A minibinder for Rhizobium immunity protein 8

A tryptophan on a loop offers its broad ring to a binder at this site on immunity protein 8 of a Rhizobium polymorphic toxin system. The site also takes in strands bearing polar and aromatic side chains, and a helical glutamate and tryptophan near the C-terminus.

Target sequence: MVDTAHGIARRMIKLQISNIVAPDLPGDTWAIDLDAADGHEILDSHSVSFQIQFDVGPADRDWAEHFFVHVITPDGRGARGQKRKFVVLHEYSVSNLKQSLQTAVSACEKEDWEHSLVALRRRFLWEWDMPNG

Starting binder sequence: QFDLEDARDAASFAAFAIITYLGPIDASGDSREVEFLNALVKEAFELMKEDPKESLKKIRDIKKKVKEKYPLSEREIKRFDHNIKYIEKALQ

Predicted structure:
Amino acid sequence: MVDTAHGIARRMIKLQISNIVAPDLPGDTWAIDLDAADGHEILDSHSVSFQIQFDVGPADRDWAEHFFVHVITPDGRGARGQKRKFVVLHEYSVSNLKQSLQTAVSACEKEDWEHSLVALRRRFLWEWDMPNG
Amino acid sequence: QFDLEDARDAASFAAFAIITYLGPIDASGDSREVEFLNALVKEAFELMKEDPKESLKKIRDIKKKVKEKYPLSEREIKRFDHNIKYIEKALQ
Repeated sequence: MVDTAHGIARRMIKLQISNIVAPDLPGDTWAIDLDAADGHEILDSHSVSFQIQFDVGPADRDWAEHFFVHVITPDGRGARGQKRKFVVLHEYSVSNLKQSLQTAVSACEKEDWEHSLVALRRRFLWEWDMPNG
Repeated sequence: QFDLEDARDAASFAAFAIITYLGPIDASGDSREVEFLNALVKEAFELMKEDPKESLKKIRDIKKKVKEKYPLSEREIKRFDHNIKYIEKALQ
């Protein structure tokens, strides 16, 4: 994000989300396409609790880092442990997930990748932060 | 301290890592192999709840199959090993 309202031209890098998968959901494919109307079948969109994993990296690079987060509704099941991160949706839909995830990732856009990664690691669980005991 | 939910998280992260690398394999035009590997990954992940040690064995076997078929970078190999070690630790 560039903050031009205060006469400061500090360039923020743009981040891109890709390769979203939901291994907890039933079916033959785990992939979620945020740009498609077609999503995973959810029996109760008001009561969900499942993990997604996804890539985030600079939009102008061909590499990314891997993260995961639990998607829940307020009444959804899921351990609220210290190691878990959450995206909370009032009601699950691909559109609501897209909006929430894009908003959260955009809030992590900083002046360079190192600072953006620090912000991402606060909101999402980074692959390399996974504990080994 | 054993935590089955930690083991499932590690297994799903391993599944994600494998799925991420199916893209280059799919680009090679070997769609039957991609489909086969994806089915093995899904089987291993679903098994983690019922038989974590057998699931881990299957994940190791998947790594071997991918490594035999495709040239993996040092980073890709480290990712596999990181995920396997996480599962091993979660099962202690």

All structures here are computer models, and all outcomes are predicted from them rather than measured.

In the starting binder, helix 1 lays Phe13 and Phe16 across the target's strands, helix 2 meets the loop around target Trp30, and helix 4 runs past target Glu127 and Trp128. Each candidate makes one or two swaps in the template, meaning the best binder so far.

1. What happens when Arg79, on binder helix 4, goes to Ala? Prediction: the candidate ranks lower. Arg79 forms a salt bridge with target Glu127 and lies against target His66 and Trp128. Alanine has neither the charge nor the reach for this, which probably explains the loss, although the candidate cannot be placed reliably on the target.

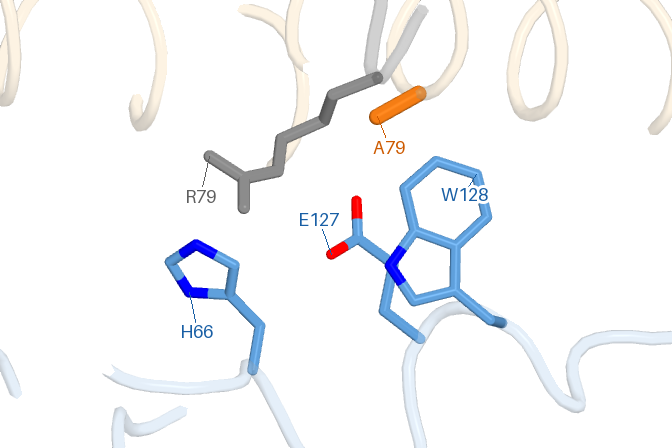
Arg79 to Ala, overlaid on the template's pose, with the old side chain gray, the new one orange, and target His66, Glu127 and Trp128 blue. Throughout, dashed lines are the polar contacts of just the one model drawn; some don't hold up in repeat predictions, and the text doesn't count them.

2. What if Arg79 to Ala comes with Asn83 to Arg? Prediction: the pair is computed to be unfavorable. Binder Asn83, a turn further along helix 4, only grazes target Glu127. No dependable arrangement emerges for the candidate, but the outcome suggests that an arginine at 83 cannot simply stand in for the one at 79.

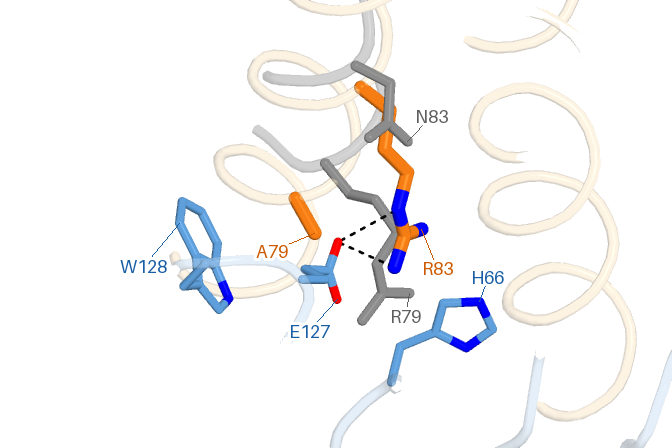
Arg79 to Ala and Asn83 to Arg, with target His66, Glu127 and Trp128.

3. How do Lys42 to Arg and Lys78 to Arg fare? Prediction: together they rank lower. On helix 2, Lys42 rests on target Trp30 and hydrogen-bonds to the backbone of target Gly27, while Lys78 on helix 4 just brushes target Trp128. Both swaps keep the charge, so side-chain shape may matter, but the new contacts are uncertain and neither swap is isolated.

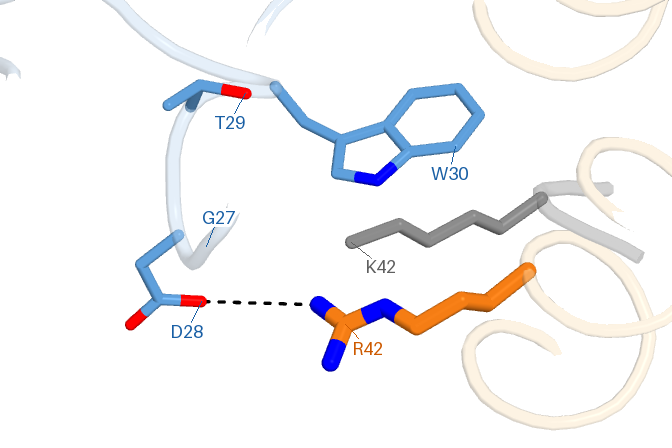
Lys42 to Arg, beside target Gly27, Asp28, Thr29 and Trp30.

4. What does Phe36 to Lys do? Prediction: the ranking is essentially unchanged, and the template stays. Neither side chain at this helix 2 position keeps in contact with the target, which may be why so different a residue is tolerated. Elsewhere, binder Phe13 loses contact with target His66, and binder Lys89 with target Gly133, at no evident cost.

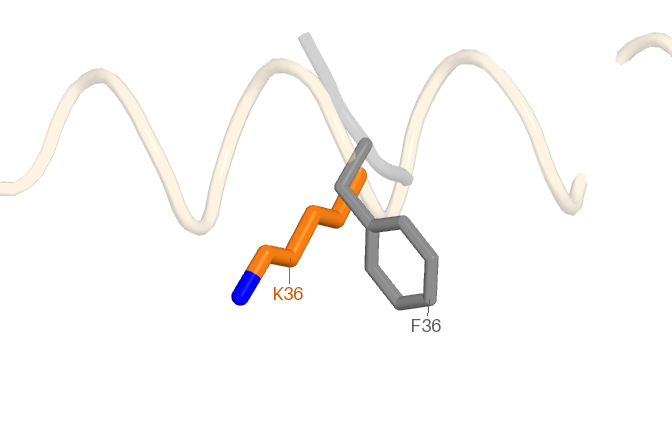
Phe36 to Lys, with no target residue near enough to draw.

5. What follows from Asp9 to Glu with His82 to Lys? Prediction: the combination is computed to be unfavorable. Asp9 on helix 1 pairs with the target's Arg84, hydrogen-bonds to its Gln51 and touches its Phe68. His82 on helix 4 hydrogen-bonds to the target's Glu127 backbone and leans on its Trp128. Longer side chains could upset these spacings, though the modelled complex is too uncertain to tell.

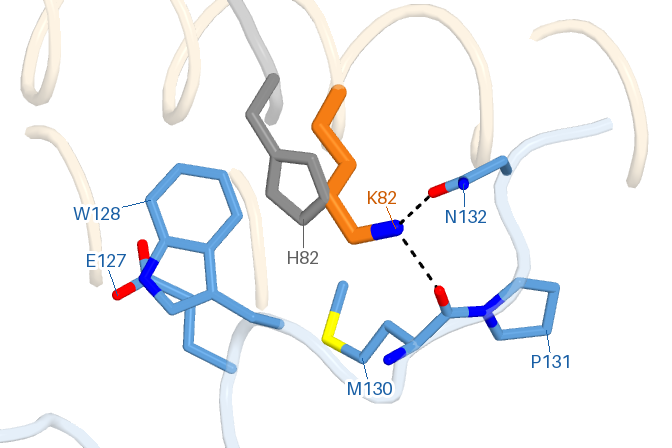
His82 to Lys, near target Glu127, Trp128 and Met130.

6. Where do Phe13 to Arg and Arg79 to His leave the design? Prediction: it ranks lower. Binder Phe13 nestles among target His66, Phe68, Glu127 and Met130. Arginine brings a charge to that partly hydrophobic patch, while the shorter, mostly neutral histidine is unlikely to keep the salt bridge at 79. With no trustworthy placement, either swap could be responsible.

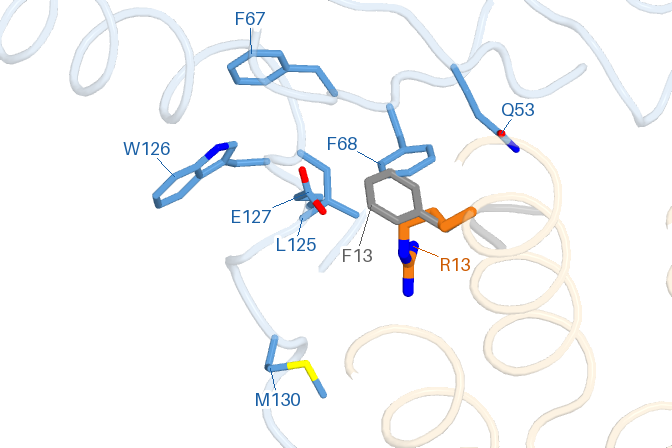
Phe13 to Arg, among target Phe68, Leu125, Glu127 and Met130.

7. What about Phe16 to Ile with Arg75 to Gly? Prediction: this candidate ranks lower. Binder Phe16 spreads over target Asn19, Val21, Gln53, Phe54, Asp55 and His66, and Arg75 on helix 4 forms a salt bridge with target Glu65. The new interface is unresolved. Isoleucine plausibly covers less surface, and glycine both removes the charge and tends to loosen a helix.

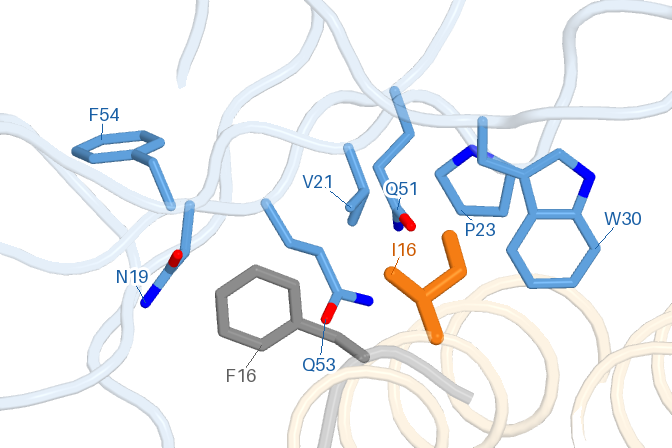
Phe16 to Ile, overlaid on the template's pose, near target Asn19, Val21, Gln53 and Phe54.

8. How does Phe13 to Leu fare alone? Prediction: the swap is computed to be unfavorable. Leucine is still hydrophobic, yet the candidate finds no convincing position on the target. The patch around target Phe68 and Met130 therefore seems to need the size or flat face of the ring as well as its greasiness.

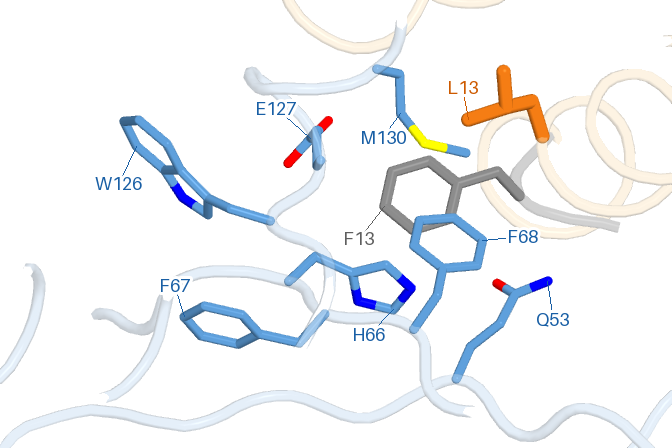
Phe13 to Leu, with target His66, Phe68, Glu127 and Met130.

9. What is the effect of Lys42 to Tyr? Prediction: the design ranks lower. Lysine can lay its flexible chain along target Trp30 while its tip reaches the backbone of target Gly27. A rigid, uncharged ring may be unable to do both, though there is no reliable model of where it sits.

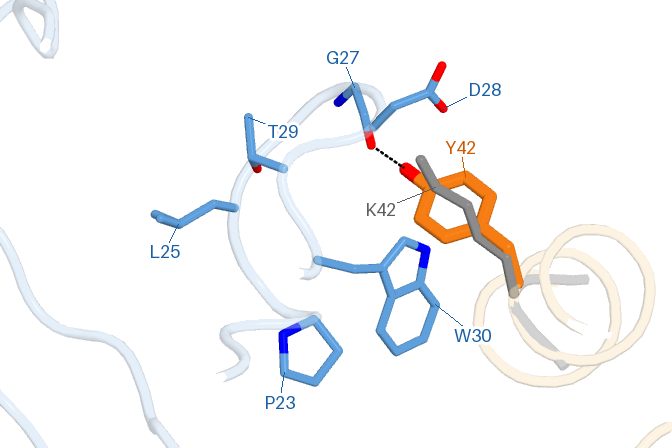
Lys42 to Tyr, beside target Pro23, Gly27, Asp28 and Trp30.

10. What if Phe13 to Leu is joined by Arg79 to Tyr? Prediction: the pair ranks lower. The binder gives up both its ring against target Phe68 and Met130 and the charge that pairs with target Glu127, and its placement becomes doubtful. Leu13 is already unfavorable alone, so this says little about Tyr79.

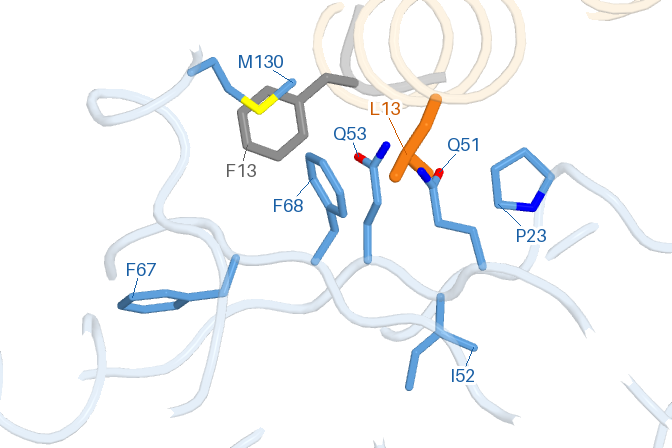
Phe13 to Leu, overlaid on the template's pose, near target Gln53, Phe68 and Met130.

11. How do Phe13 to Lys and Arg79 to Glu compare with the template? Prediction: they are computed to be unfavorable. Lysine puts a charge where the ring sits, and glutamate would face the like charge of target Glu127. Both are plausible penalties, inferred from the old contacts because the new ones cannot be established.

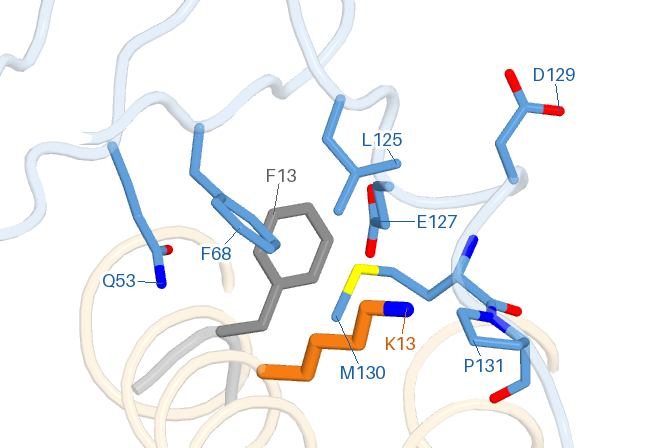
Phe13 to Lys, overlaid on the template's pose, near target Phe68, Glu127 and Met130.

12. What comes of Asn38 to Lys with Phe45 to Tyr, both on helix 2? Prediction: the candidate ranks higher and becomes the template. Tyr45 keeps the ring's contacts with target Pro23 and Trp30, adds packing against target Asp24, and hydrogen-bonds to Asp24 and target Gln51. Binder Val41 slips off target Trp30, and binder Lys89 off target Gly133. Position 38 has no lasting target contact either way, so the new hydroxyl is the likelier cause, though it is not tested alone.

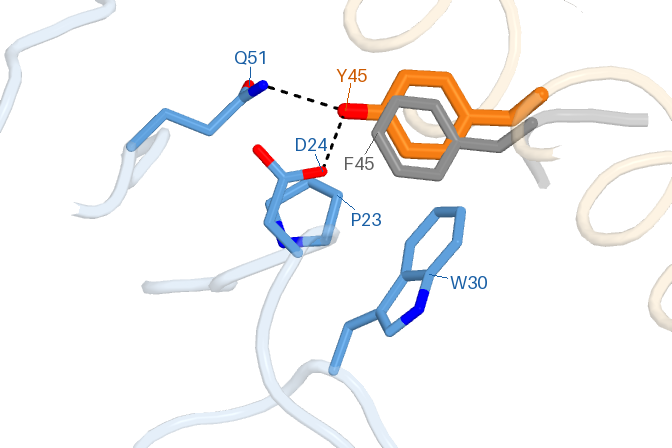
Phe45 to Tyr, with target Pro23, Asp24, Trp30 and Gln51.

13. What happens with Arg79 to Ala and His82 to Arg? Prediction: the design ranks far lower. In the template both residues lie against target Glu127 and Trp128, with Arg79 supplying the salt bridge and His82 a hydrogen bond to the Glu127 backbone. The candidate has no well-defined fit. As in candidate 2, a nearby arginine apparently fails to make up for alanine at 79.

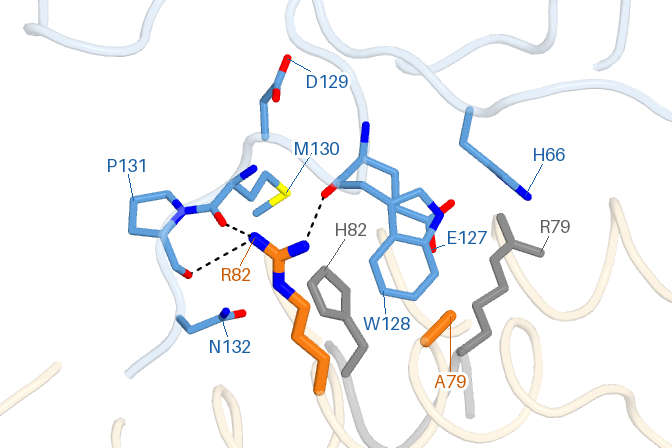
Arg79 to Ala and His82 to Arg, near target His66, Glu127, Trp128 and Asn132.

14. What does Lys63 to Leu, on helix 3, do? Prediction: it is computed to be favorable, and is carried forward. Neither residue has a steady contact with the target. Elsewhere, binder Phe16 gains contact with target Phe54 and binder Arg75 hydrogen-bonds to the target's Ala64 backbone, while binder Phe13 and Lys42 lose their links to target His66 and the Asp28 backbone, respectively. These changes do not clearly explain the gain; an effect on the binder's own fold is possible.

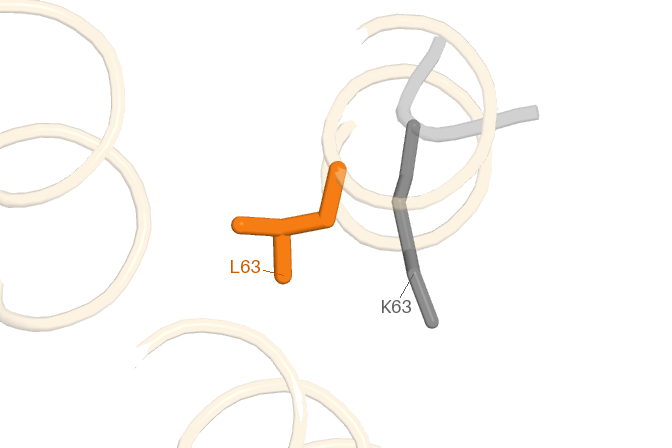
Lys63 to Leu, with no target residue close enough to show.

15. How does the binder respond to Phe16 to Met with Arg79 to Tyr? Prediction: it ranks about level, and neither swap is kept. The binder shifts, with Met16 holding target Val21 and Gln53 and reaching target Pro23, Gln51, Ile52 and Phe68. Tyr79 lies against target His66, Glu127 and Trp128 without a salt bridge, but binder Arg75 now pairs with Glu127, which may compensate. Binder Thr20 gains a hydrogen bond to target Gln53 as binder Tyr45 loses its bond to Gln51.

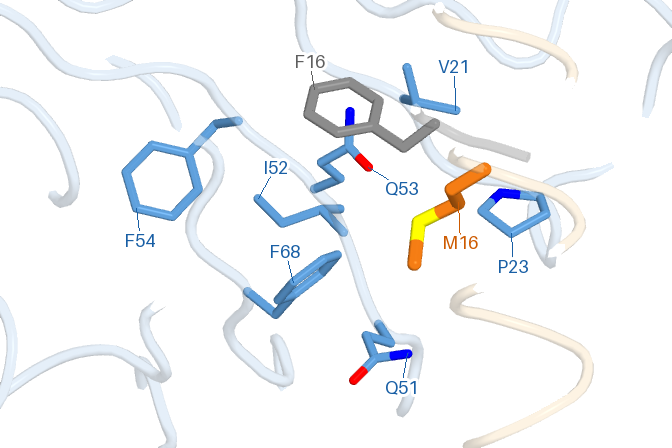
Phe16 to Met, among target Val21, Pro23, Gln51, Gln53 and Phe68.

16. What about Tyr45 to Gln with Tyr86 to Phe? Prediction: the pair is computed to be roughly neutral, so the template stands. Gln45 only skims target Pro23 and Trp30 and lacks the tyrosine's hydrogen bonds. On helix 4, Phe86 still covers target Met130 and Pro131, so that packing seems not to need a hydroxyl. New contacts, including binder Arg75 with target Trp63 and binder Phe13 with target His66, may offset the loss at 45.

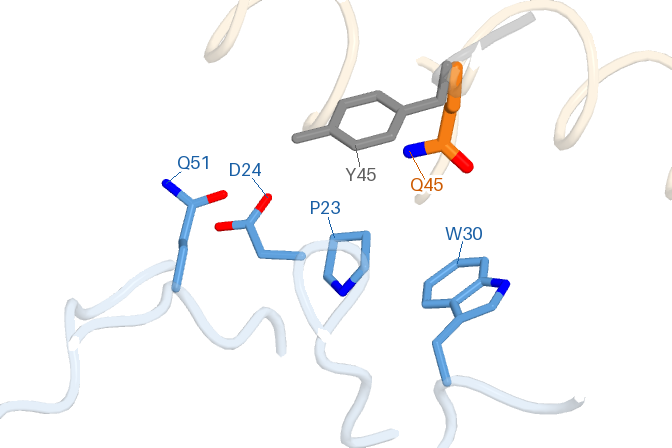
Tyr45 to Gln, with target Pro23, Asp24, Trp30 and Gln51.

17. Where do Tyr45 to Leu and Arg79 to Phe place the candidate? Prediction: it ranks far lower. In a shifted pose, Leu45 touches only target Pro23 and Phe79 only target Glu127. Neither side chain can form the hydrogen bonds or salt bridge of the old pair, and binder Arg8 also loses its salt bridge with target Asp24. Weakening both regions at once probably outweighs the new packing that binder Phe16 picks up.

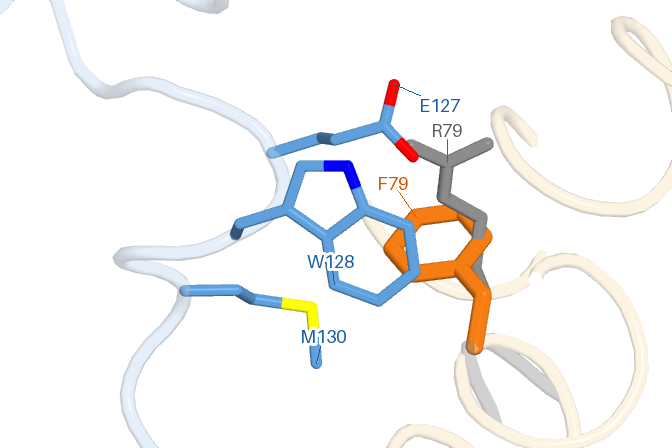
Arg79 to Phe, with the template overlaid on the new pose, near target Glu127, Trp128 and Met130.

18. What is the effect of Tyr45 to Ser alone? Prediction: it is computed to be strongly unfavorable. Serine keeps a hydroxyl but appears too short to use it, making no lasting contact with target Pro23, Asp24, Trp30 or Gln51. Binder Phe13 and Phe16 also lose touch with target Glu127 and Asp55, respectively. Since glutamine is tolerated in candidate 16, reach may matter here along with polarity.

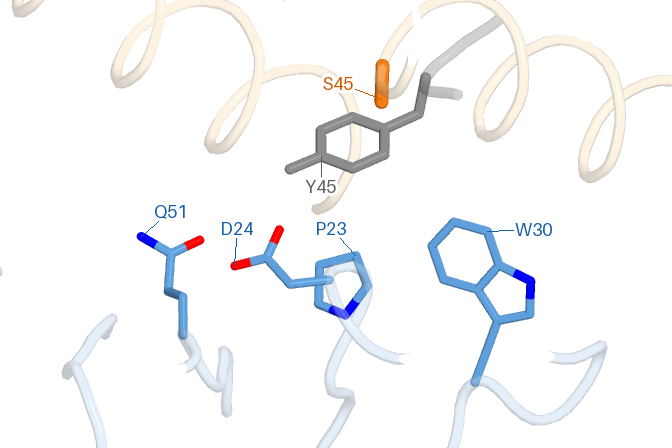
Tyr45 to Ser, with target Pro23, Asp24, Trp30 and Gln51.

19. How do His82 to Arg and Asn83 to Arg fare? Prediction: the candidate ranks higher and becomes the template. Arg82 gives up the hydrogen bond to the target's Glu127 backbone, stays on its Trp128 and reaches its Asn132. Arg83 turns a hydrogen bond with Glu127 into a salt bridge and lies against target Met130. The binder shifts, moving its Phe16 off target Asn19 and onto target Pro23, Gln51 and Ile52. Each swap ranks lower when paired with Ala79, so the two seem to work by reinforcing Arg79, though their separate shares are unknown.

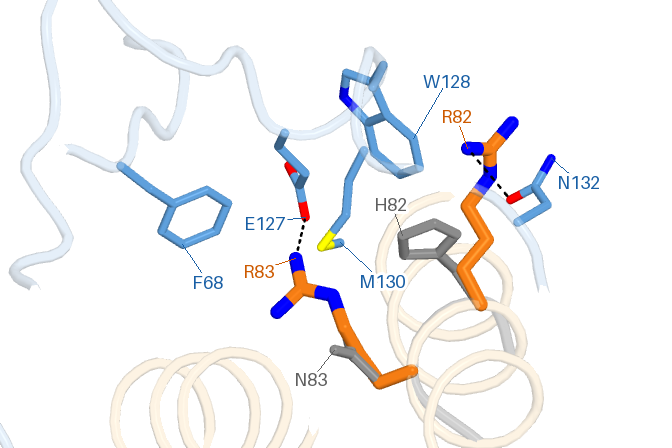
His82 to Arg and Asn83 to Arg, with the template overlaid on the new pose, near target Glu127, Trp128, Met130 and Asn132.

The best design is candidate 19, which carries Asn38 to Lys, Phe45 to Tyr, Lys63 to Leu, His82 to Arg and Asn83 to Arg. It ranks far higher than the starting binder, and its interface is predicted with confidence.

Final binder sequence: QFDLEDARDAASFAAFAIITYLGPIDASGDSREVEFLKALVKEAYELMKEDPKESLKKIRDILKKVKEKYPLSEREIKRFDRRIKYIEKALQ

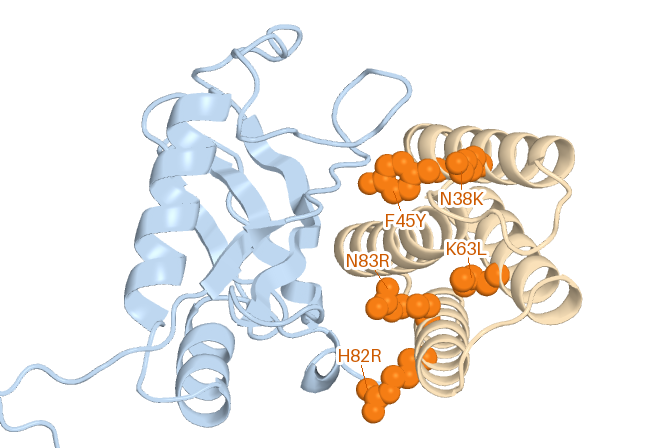
The whole final complex, with the target pale blue, the binder pale orange and the side chains that differ from the start as orange spheres.

What does this target want from a binder? On helix 1, the predictions favor phenylalanine at 13, against target Phe68 and Met130, and a large hydrophobic residue at 16, over target Val21 and Gln53. Phenylalanine serves at 16, and methionine is tolerated in one pairing. On helix 2, they favor lysine at 42 along target Trp30, and tyrosine at 45, which covers target Pro23 and Trp30 while hydrogen-bonding to target Asp24.

On helix 4, they favor arginines: at 79 and 83 to pair with target Glu127, at 82 to lie on target Trp128, and at 75 to pair with target Glu65. An aromatic ring at 86 covers target Met130 and Pro131. Away from the interface, leucine at binder position 63 is favored for reasons that remain unclear.

The predictions argue against leucine or a charged residue at binder position 13, tyrosine at 42 and a side chain as short as serine at 45. They also discourage removing Arg79, whose loss is tolerated only in a candidate where tyrosine keeps the packing and another arginine takes over the salt bridge to target Glu127.